The target is a Sel1 repeat family protein from Pseudomonadota.

Target sequence: MLENLHSNPNNLTKLETLTNEGNADVAYMLGWCYFKGERLPKDFDKSMAWLEKAKTLGDDRAEELMVYCRFLQIAELSKKYE

Starting binder sequence: SRRERLEERLEELRREFRRLRRESDREEARFERLFGSFFANRSGMSPAAIRSYYERGNDIYDIYYRIKRKMGRVSAEIREVREQLEELQ

In silico complex, binder last:
């Protein structure tokens, strides 16, 4: 189901549905995929959004990755507006 | 003259951009120190400590993001004023 998420929107929709039904592990996995750029294009804003959902659903790994994610968001911003 | 007013406006905008740049650098330095501390102490860190680092990082991120947005607006206005000056030769 994780394979080719960016090229198969049906698989991503299924994972999103599982998260809406309260699956914290799926929310964390989506956050991880956006963080690493594995199976989905790297996107720290989307990663943070999914990790926040995972945290809300009770995942205890999410806050640590959110620290790294926030740092990388700042690193991207530092490259803007010389 | 219109040229003189535009030149004065351009200098105002450049001063504001430099001020924002200094603020941005200060917040970036604050965040670099916070992350360096997190990275150095990560082994064995409690969940409460991780949460504290996240919350402190969020506070800095919100300020930094706002500064960068302001820099973008000032930069765009500088470009506009420069274009108007170019039209006057």

All structures and changes in binding described here are computed predictions, not laboratory measurements.

## Variant 1

The template, meaning the best design so far, is initially the starting binder. Phe38Tyr changes a first-helix residue resting on the target's Val67 and Tyr68. Tyr61Leu changes a second-helix residue lying against target Arg70, Gln73, Ile74 and Leu77. Is the variant predicted to bind at least as well as the template?

Prediction: No, it falls far short. No reliable complex emerges, and this pair alone cannot show which substitution is responsible.

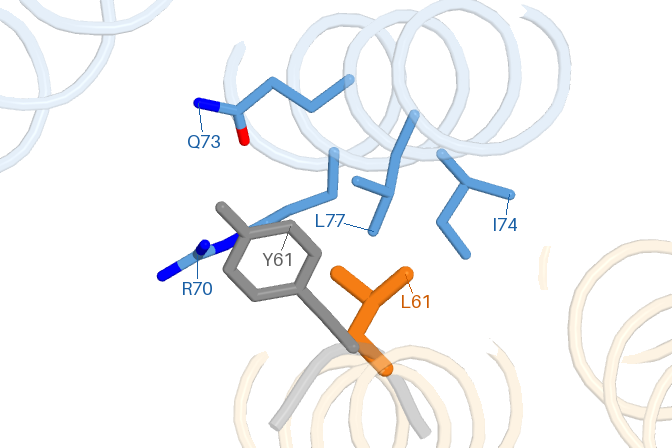
Tyr61Leu beside target Arg70, Gln73, Ile74 and Leu77, with the old side chain gray, the new one orange and target residues blue. These views use one predicted model apiece and draw its polar contacts as dashes; the text counts only contacts that most of the models share.

## Variant 2

Arg51Tyr replaces a second-helix arginine that touches target Glu63 and forms a salt bridge with it. True or false: the variant is expected to bind less well than the template.

Prediction: True. Tyr51 lies against Glu63 and Lys55 but makes no salt bridge. A bulky, neutral ring may suit this charged patch poorly.

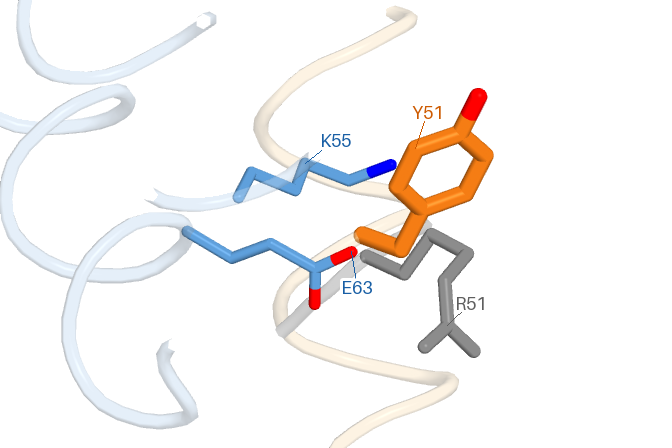
Arg51Tyr with target Lys55 and Glu63.

## Variant 3

Tyr61Leu now comes alone, removing the ring that spans target Arg70, Gln73, Ile74 and Leu77. Is this a predicted improvement over the template?

Prediction: No, it is a large step backward, with no dependable binding pose. This substitution is damaging even without Phe38Tyr, probably because leucine cannot match tyrosine's broad surface against the target helix.

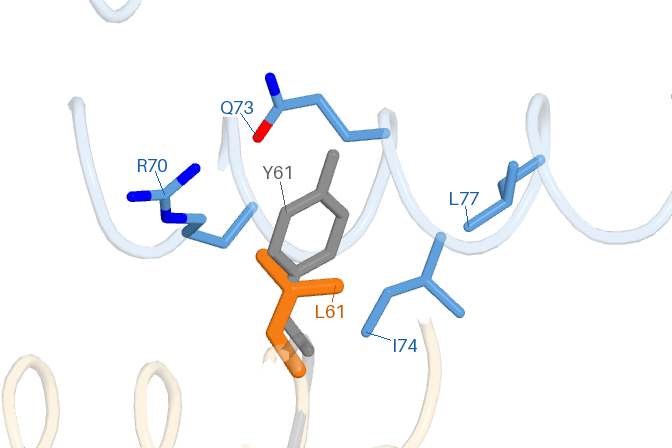
Tyr61Leu with target Arg70, Gln73, Ile74 and Leu77.

## Variant 4

Ile50Val trims a second-helix side chain that sits against target Glu63 and Glu64. Does the modelled variant bind less or more avidly than the template?

Prediction: About equally avidly. Val50 touches both glutamates, so isoleucine's extra carbon seems dispensable. The template keeps Ile50.

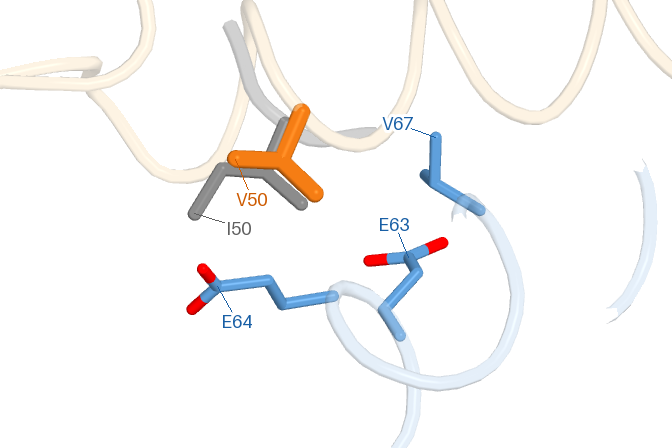
Ile50Val with target Glu63, Glu64 and Val67.

## Variant 5

Tyr64His puts a smaller ring on the second helix, where tyrosine contacts target Ile74, Leu77 and Ser78. Does the variant gain or lose predicted affinity?

Prediction: It gains affinity and becomes the template. His64 keeps Leu77 and Ser78 but leaves Ile74, which binder Ile60 now reaches. Binder Leu34 picks up target Phe71 and binder Tyr54 picks up Val67, while binder Phe35 loses Tyr68. The smaller ring may let neighboring hydrophobic side chains settle more snugly.

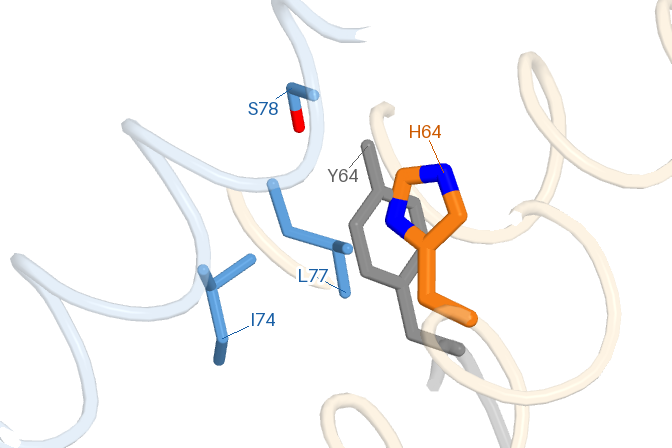
Tyr64His with target Ile74, Leu77 and Ser78.

## Variant 6

Tyr54Gln and Tyr61Gln remove two second-helix rings. Tyr54 contacts target Met48, Met66 and Val67 and hydrogen-bonds to Glu52; Tyr61 covers Arg70, Gln73, Ile74 and Leu77. Is it correct to expect this variant to outperform the template?

Prediction: Incorrect; it underperforms badly and has no trustworthy docked structure. Losing the ring at 61 could be enough, given Tyr61Leu, but the two effects are not separated.

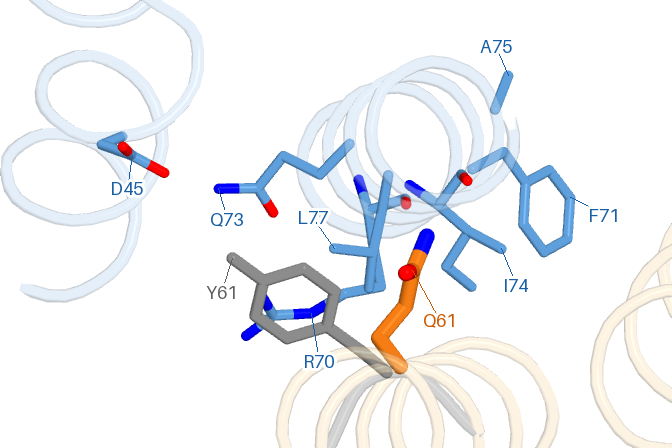
Tyr61Gln, overlaid on the template's pose, with target Asp45, Arg70, Phe71, Gln73, Ile74, Ala75 and Leu77.

## Variant 7

Arg51Tyr returns, now alongside His64, again replacing the arginine paired with target Glu63. Does predicted binding at least match the template's?

Prediction: No, it falls short. Tyr51 again touches Lys55 and Glu63 without a salt bridge, and binder Tyr54 slips off Val67. The repeat suggests that tyrosine fits poorly here whichever ring occupies position 64.

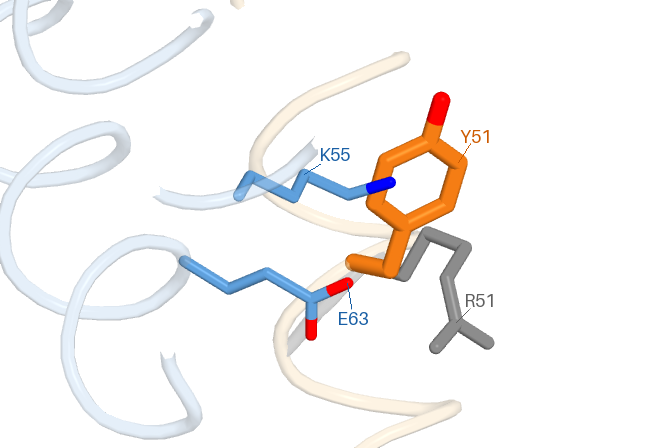
Arg51Tyr beside target Lys55 and Glu63.

## Variant 8

Gly72Phe adds a large ring to the second helix, where glycine only grazes target Tyr81. True or false: the modelled variant no longer binds as well as the template.

Prediction: True, and by a wide margin. The binder cannot be placed with confidence. Perhaps there is no room for a ring so near the target's tail, though glycine's faint contact does not establish that.

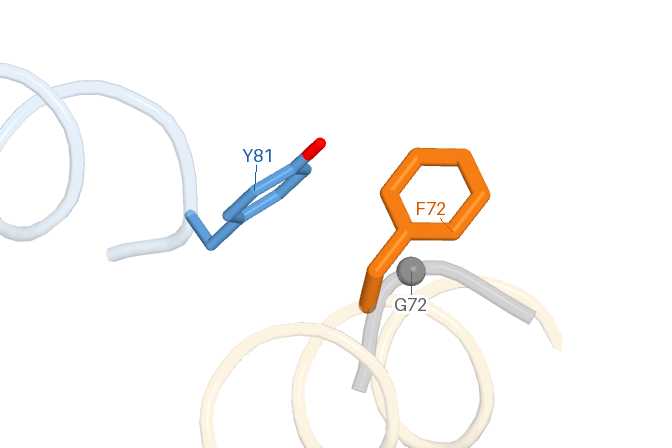
Gly72Phe with target Tyr81.

## Variant 9

Ile50Glu changes the binder residue against target Glu63 and Glu64. Tyr54Val removes the ring that touches Met48, Met66 and Val67 and hydrogen-bonds to Glu52. Should we expect an improvement?

Prediction: No, it is a major setback, without a credible complex. Glu50 could be repelled by the two glutamates, and Val54 may be too short to reach tyrosine's partners. Either or both could be responsible.

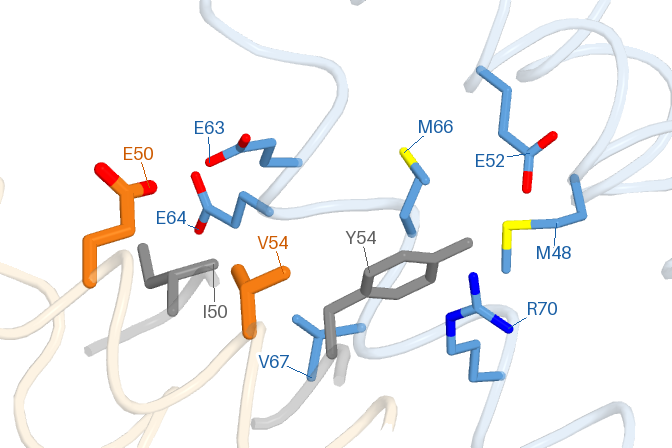
Ile50Glu and Tyr54Val with target Met48, Glu52, Glu63, Glu64, Met66, Val67 and Arg70.

## Variant 10

Phe39Leu shrinks a first-helix residue touching target Tyr68. Tyr54Arg puts a positive charge in place of the ring that contacts Met48, Glu52, Met66 and Val67. Is the variant predicted to bind less or more avidly?

Prediction: More avidly, and both substitutions enter the template. Leu39 still touches Tyr68. Arg54 keeps Met66 and forms a salt bridge with Glu63, though it also lies against the like-charged Lys55. Elsewhere, binder Arg21 hydrogen-bonds to the backbone of target Glu82, binder Glu28 reaches Ser78, and binder Phe35 regains Tyr68. The salt bridge is a plausible cause, but neither substitution is tested alone.

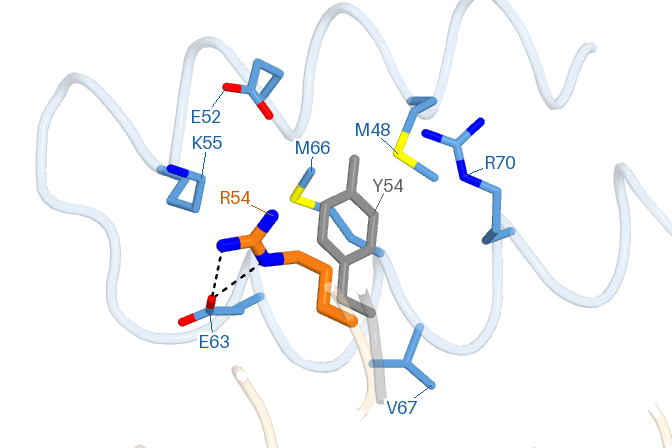
Tyr54Arg with target Met48, Glu52, Lys55, Glu63, Met66, Val67 and Arg70.

## Variant 11

Arg51His replaces one of the two binder arginines now paired with target Glu63. Is predicted affinity gained or lost?

Prediction: Neither; it is roughly conserved, and Arg51 stays. His51 touches Glu63 and hydrogen-bonds to it. Binder Phe31 gains Ala75, while contacts with target Tyr68, Tyr81 and Glu82 drop away. A salt bridge from position 51 appears optional here, perhaps because Arg54 supplies one.

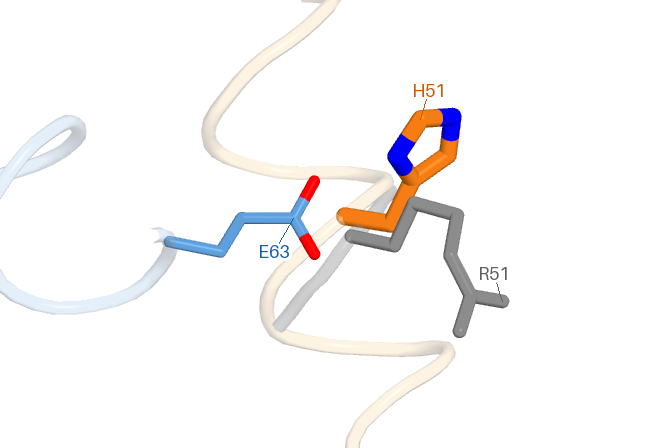
Arg51His with target Glu63.

## Variant 12

Glu32Arg reverses a first-helix charge that has no lasting contact with the target. Tyr61Leu again removes the ring, which in this template touches Arg70, Gln73 and Ile74. Is it correct that the variant beats the template in predicted binding?

Prediction: Incorrect; it does far worse. Arg32 makes no steady contact, and Leu61 keeps all three partners. The binder gains contacts at target Glu64, Ile74 and Ala75 but loses some at Ser78, Tyr81 and Glu82. Leu61 is the likelier cause, given its earlier result: touching the same residues need not mean covering them as well.

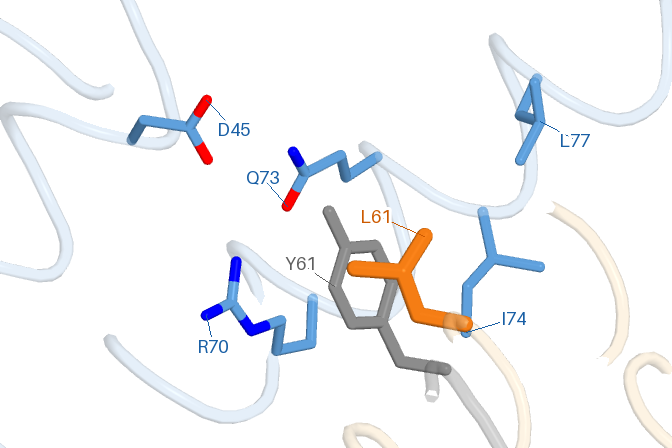
Tyr61Leu with target Asp45, Arg70, Gln73, Ile74 and Leu77.

## Variant 13

Phe35Trp enlarges a first-helix ring lying on target Val67, Tyr68 and Phe71. Lys68Arg changes a second-helix residue that touches Leu77 and Ser78 and hydrogen-bonds to the Lys80 backbone. Is the variant expected to be at least as good as the template?

Prediction: No, it falls short. Trp35 loses Val67, and Arg68 reaches Tyr81 while shifting its hydrogen bonding to the backbone of Leu77 and Ser78. Binder Arg42 gains a hydrogen bond to target Tyr68, but binder Phe17, Arg21 and Leu39 lose contacts. Either larger side chain might disturb the fit.

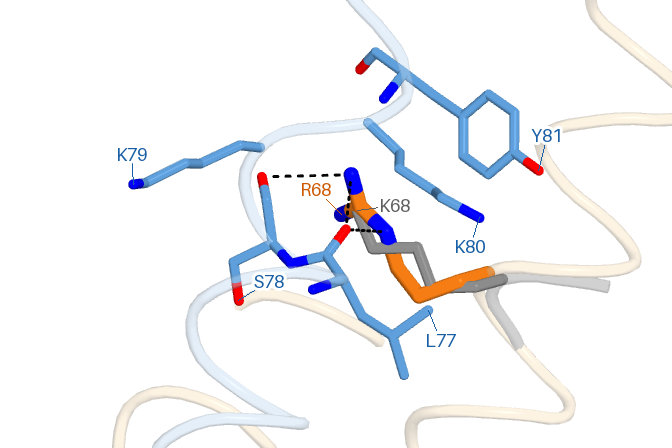
Lys68Arg with target Leu77, Ser78, Lys79, Lys80 and Tyr81.

## Variant 14

Gly57Tyr adds a ring where the second helix just brushes target Arg70 and Ile74. Lys68Glu reverses the charge beside Leu77, Ser78 and the Lys80 backbone. True or false: predicted binding drops below the template's.

Prediction: True, it drops sharply, and no convincing pose remains. Tyr57 may crowd the target helix, and glutamate cannot donate lysine's hydrogen bond to a backbone carbonyl. Their separate costs are unknown.

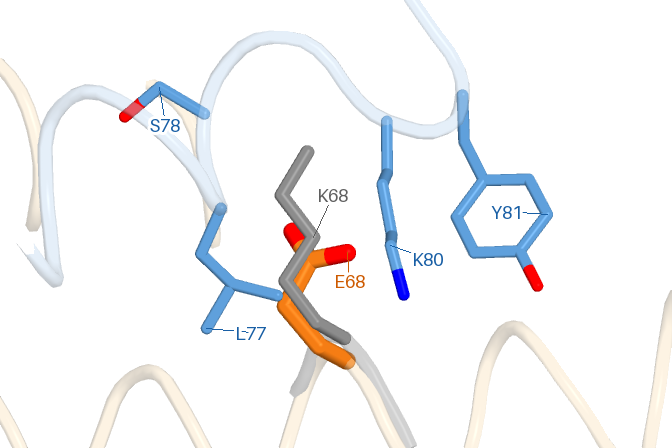
Lys68Glu, overlaid on the template's pose, with target Leu77, Ser78, Lys80 and Tyr81.

## Variant 15

On the second helix, Tyr53Glu replaces a ring in slight contact with target Val67, and Asn58Ala removes a side chain hydrogen-bonded to Arg70. Is this an improvement in modelled binding?

Prediction: No, it is a long step backward, with no reliable placement of the binder. The lost hydrogen bond could matter, as could a new charge beside hydrophobic Val67, but neither is isolated.

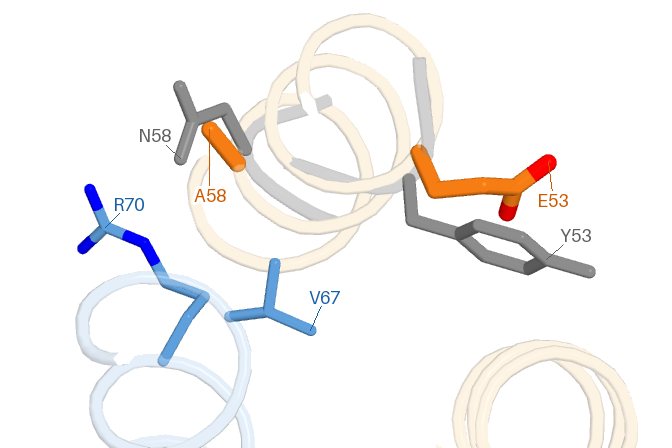
Tyr53Glu and Asn58Ala, overlaid on the template's pose, with target Val67 and Arg70.

## Variant 16

Phe35Tyr adds a hydroxyl to the binder ring on target Val67, Tyr68 and Phe71. Arg51Ile removes a salt bridge to Glu63. Is the variant expected to bind less or more avidly?

Prediction: About equally avidly, so neither substitution is kept. Tyr35 holds Tyr68 and Phe71 but not Val67, Ile51 still touches Glu63, and binder Leu39 leaves Tyr68. Position 51 again seems to manage without a charge when Arg54 is present.

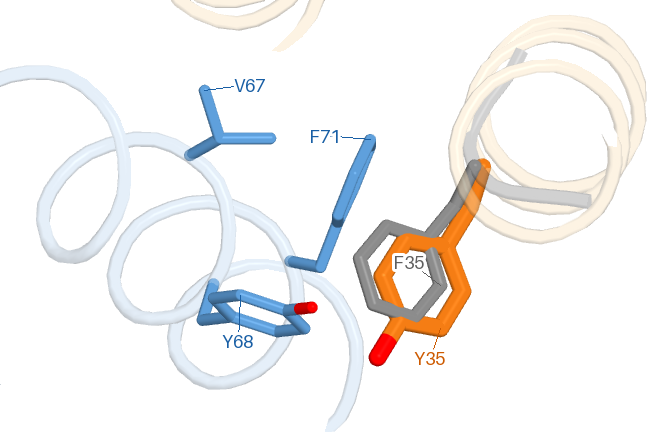
Phe35Tyr with target Val67, Tyr68 and Phe71.

## Variant 17

Arg54Lys changes the binder residue that touches target Lys55, Glu63 and Met66 and is salt-bridged to Glu63. Does computed affinity rise or fall?

Prediction: Neither; it holds about level, and Arg54 stays. Lys54 preserves the salt bridge and the Met66 contact, adds Val67, and remains near Lys55. Either long, positive side chain appears to serve.

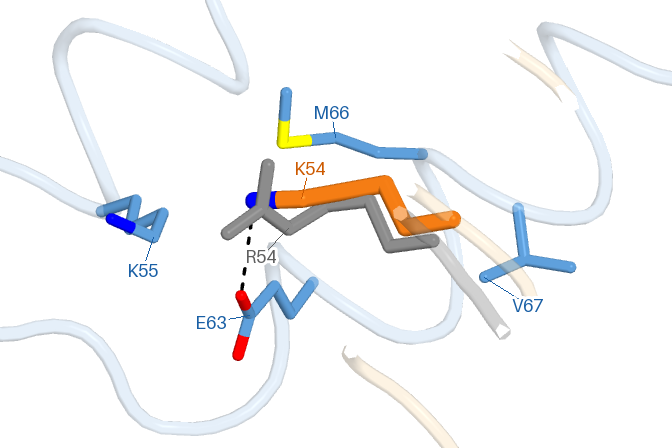
Arg54Lys with target Lys55, Glu63, Met66 and Val67.

## Variant 18

Phe35Arg puts a flexible, charged side chain in place of the binder ring on target Val67, Tyr68 and Phe71. Is it correct to say that the variant is predicted to outperform the template?

Prediction: Correct, and it becomes the template. Arg35 touches only Phe71; binder Phe31 gains Ala75, and Leu39 loses Tyr68. Arginine can stack favorably on an aromatic ring, but the contacts do not clearly explain the gain.

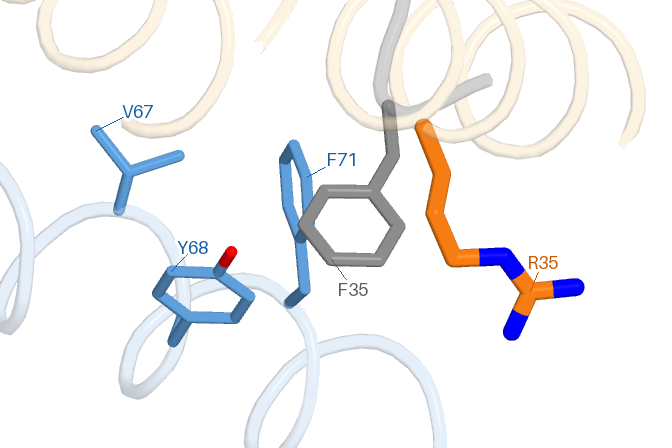
Phe35Arg with target Val67, Tyr68 and Phe71.

## Variant 19

Asn58Asp gives a negative charge to the binder residue hydrogen-bonded to target Arg70. Does the variant at least equal the template in predicted binding?

Prediction: Yes, it roughly matches it, and Asn58 stays. Asp58 forms a salt bridge with Arg70, while binder Arg42 gains Tyr68 and Arg54 gains Val67. The cost of shedding water from a charged group may offset the stronger attraction.

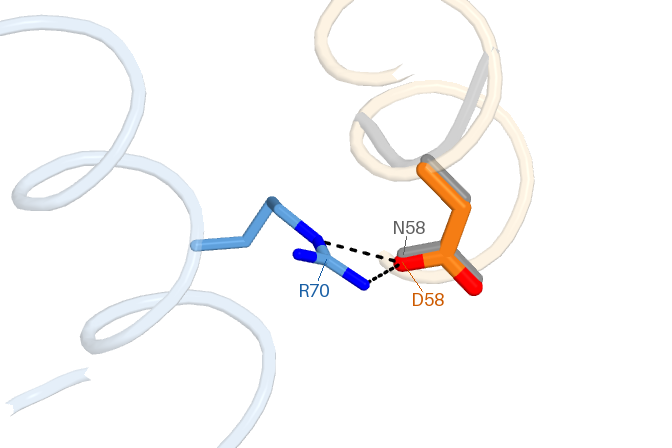
Asn58Asp with target Arg70.

## What the predictions favor

The best design is variant 18, carrying Phe35Arg, Phe39Leu, Tyr54Arg and Tyr64His. Its interface is modelled with confidence, and it is predicted to bind far better than the starting binder.

Final binder sequence: SRRERLEERLEELRREFRRLRRESDREEARFERLRGSFLANRSGMSPAAIRSYRERGNDIYDIHYRIKRKMGRVSAEIREVREQLEELQ

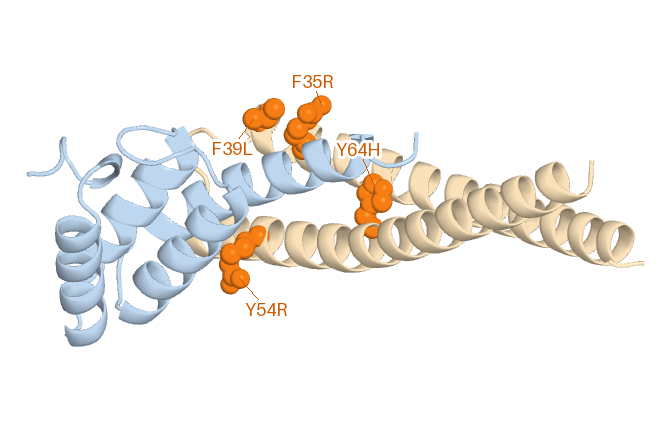
The whole final complex, with the target pale blue, the binder pale orange and side chains that differ from the start as orange spheres.

The predictions favor two helices covering the target from Glu63 to Tyr81. At the center, keep binder Tyr61 across Arg70, Gln73, Ile74 and Leu77, since every variant lacking it fares far worse. Binder Phe31, Leu34, Phe38, Ile60 and Tyr65 provide hydrophobic cover for Val67, Tyr68, Phe71, Ile74 and Leu77. Nearby, histidine is favored over tyrosine at binder position 64, and arginine over phenylalanine at 35.

Near the target's Glu63 and Glu64, the models accept arginine or lysine at binder position 54, isoleucine or valine at 50, and several residues at 51, although tyrosine there fares worse in both tries. Asparagine or aspartate at 58 partners target Arg70, and binder Lys68 hydrogen-bonds to the backbone near the target's tail.

Avoid leucine at binder position 61 and phenylalanine at 72. Tyrosine at 57, tryptophan at 35, arginine or glutamate at 68, glutamate at 50 or 53, valine or glutamine at 54 and alanine at 58 also warrant caution, though each appears only in a pair with weaker predicted binding.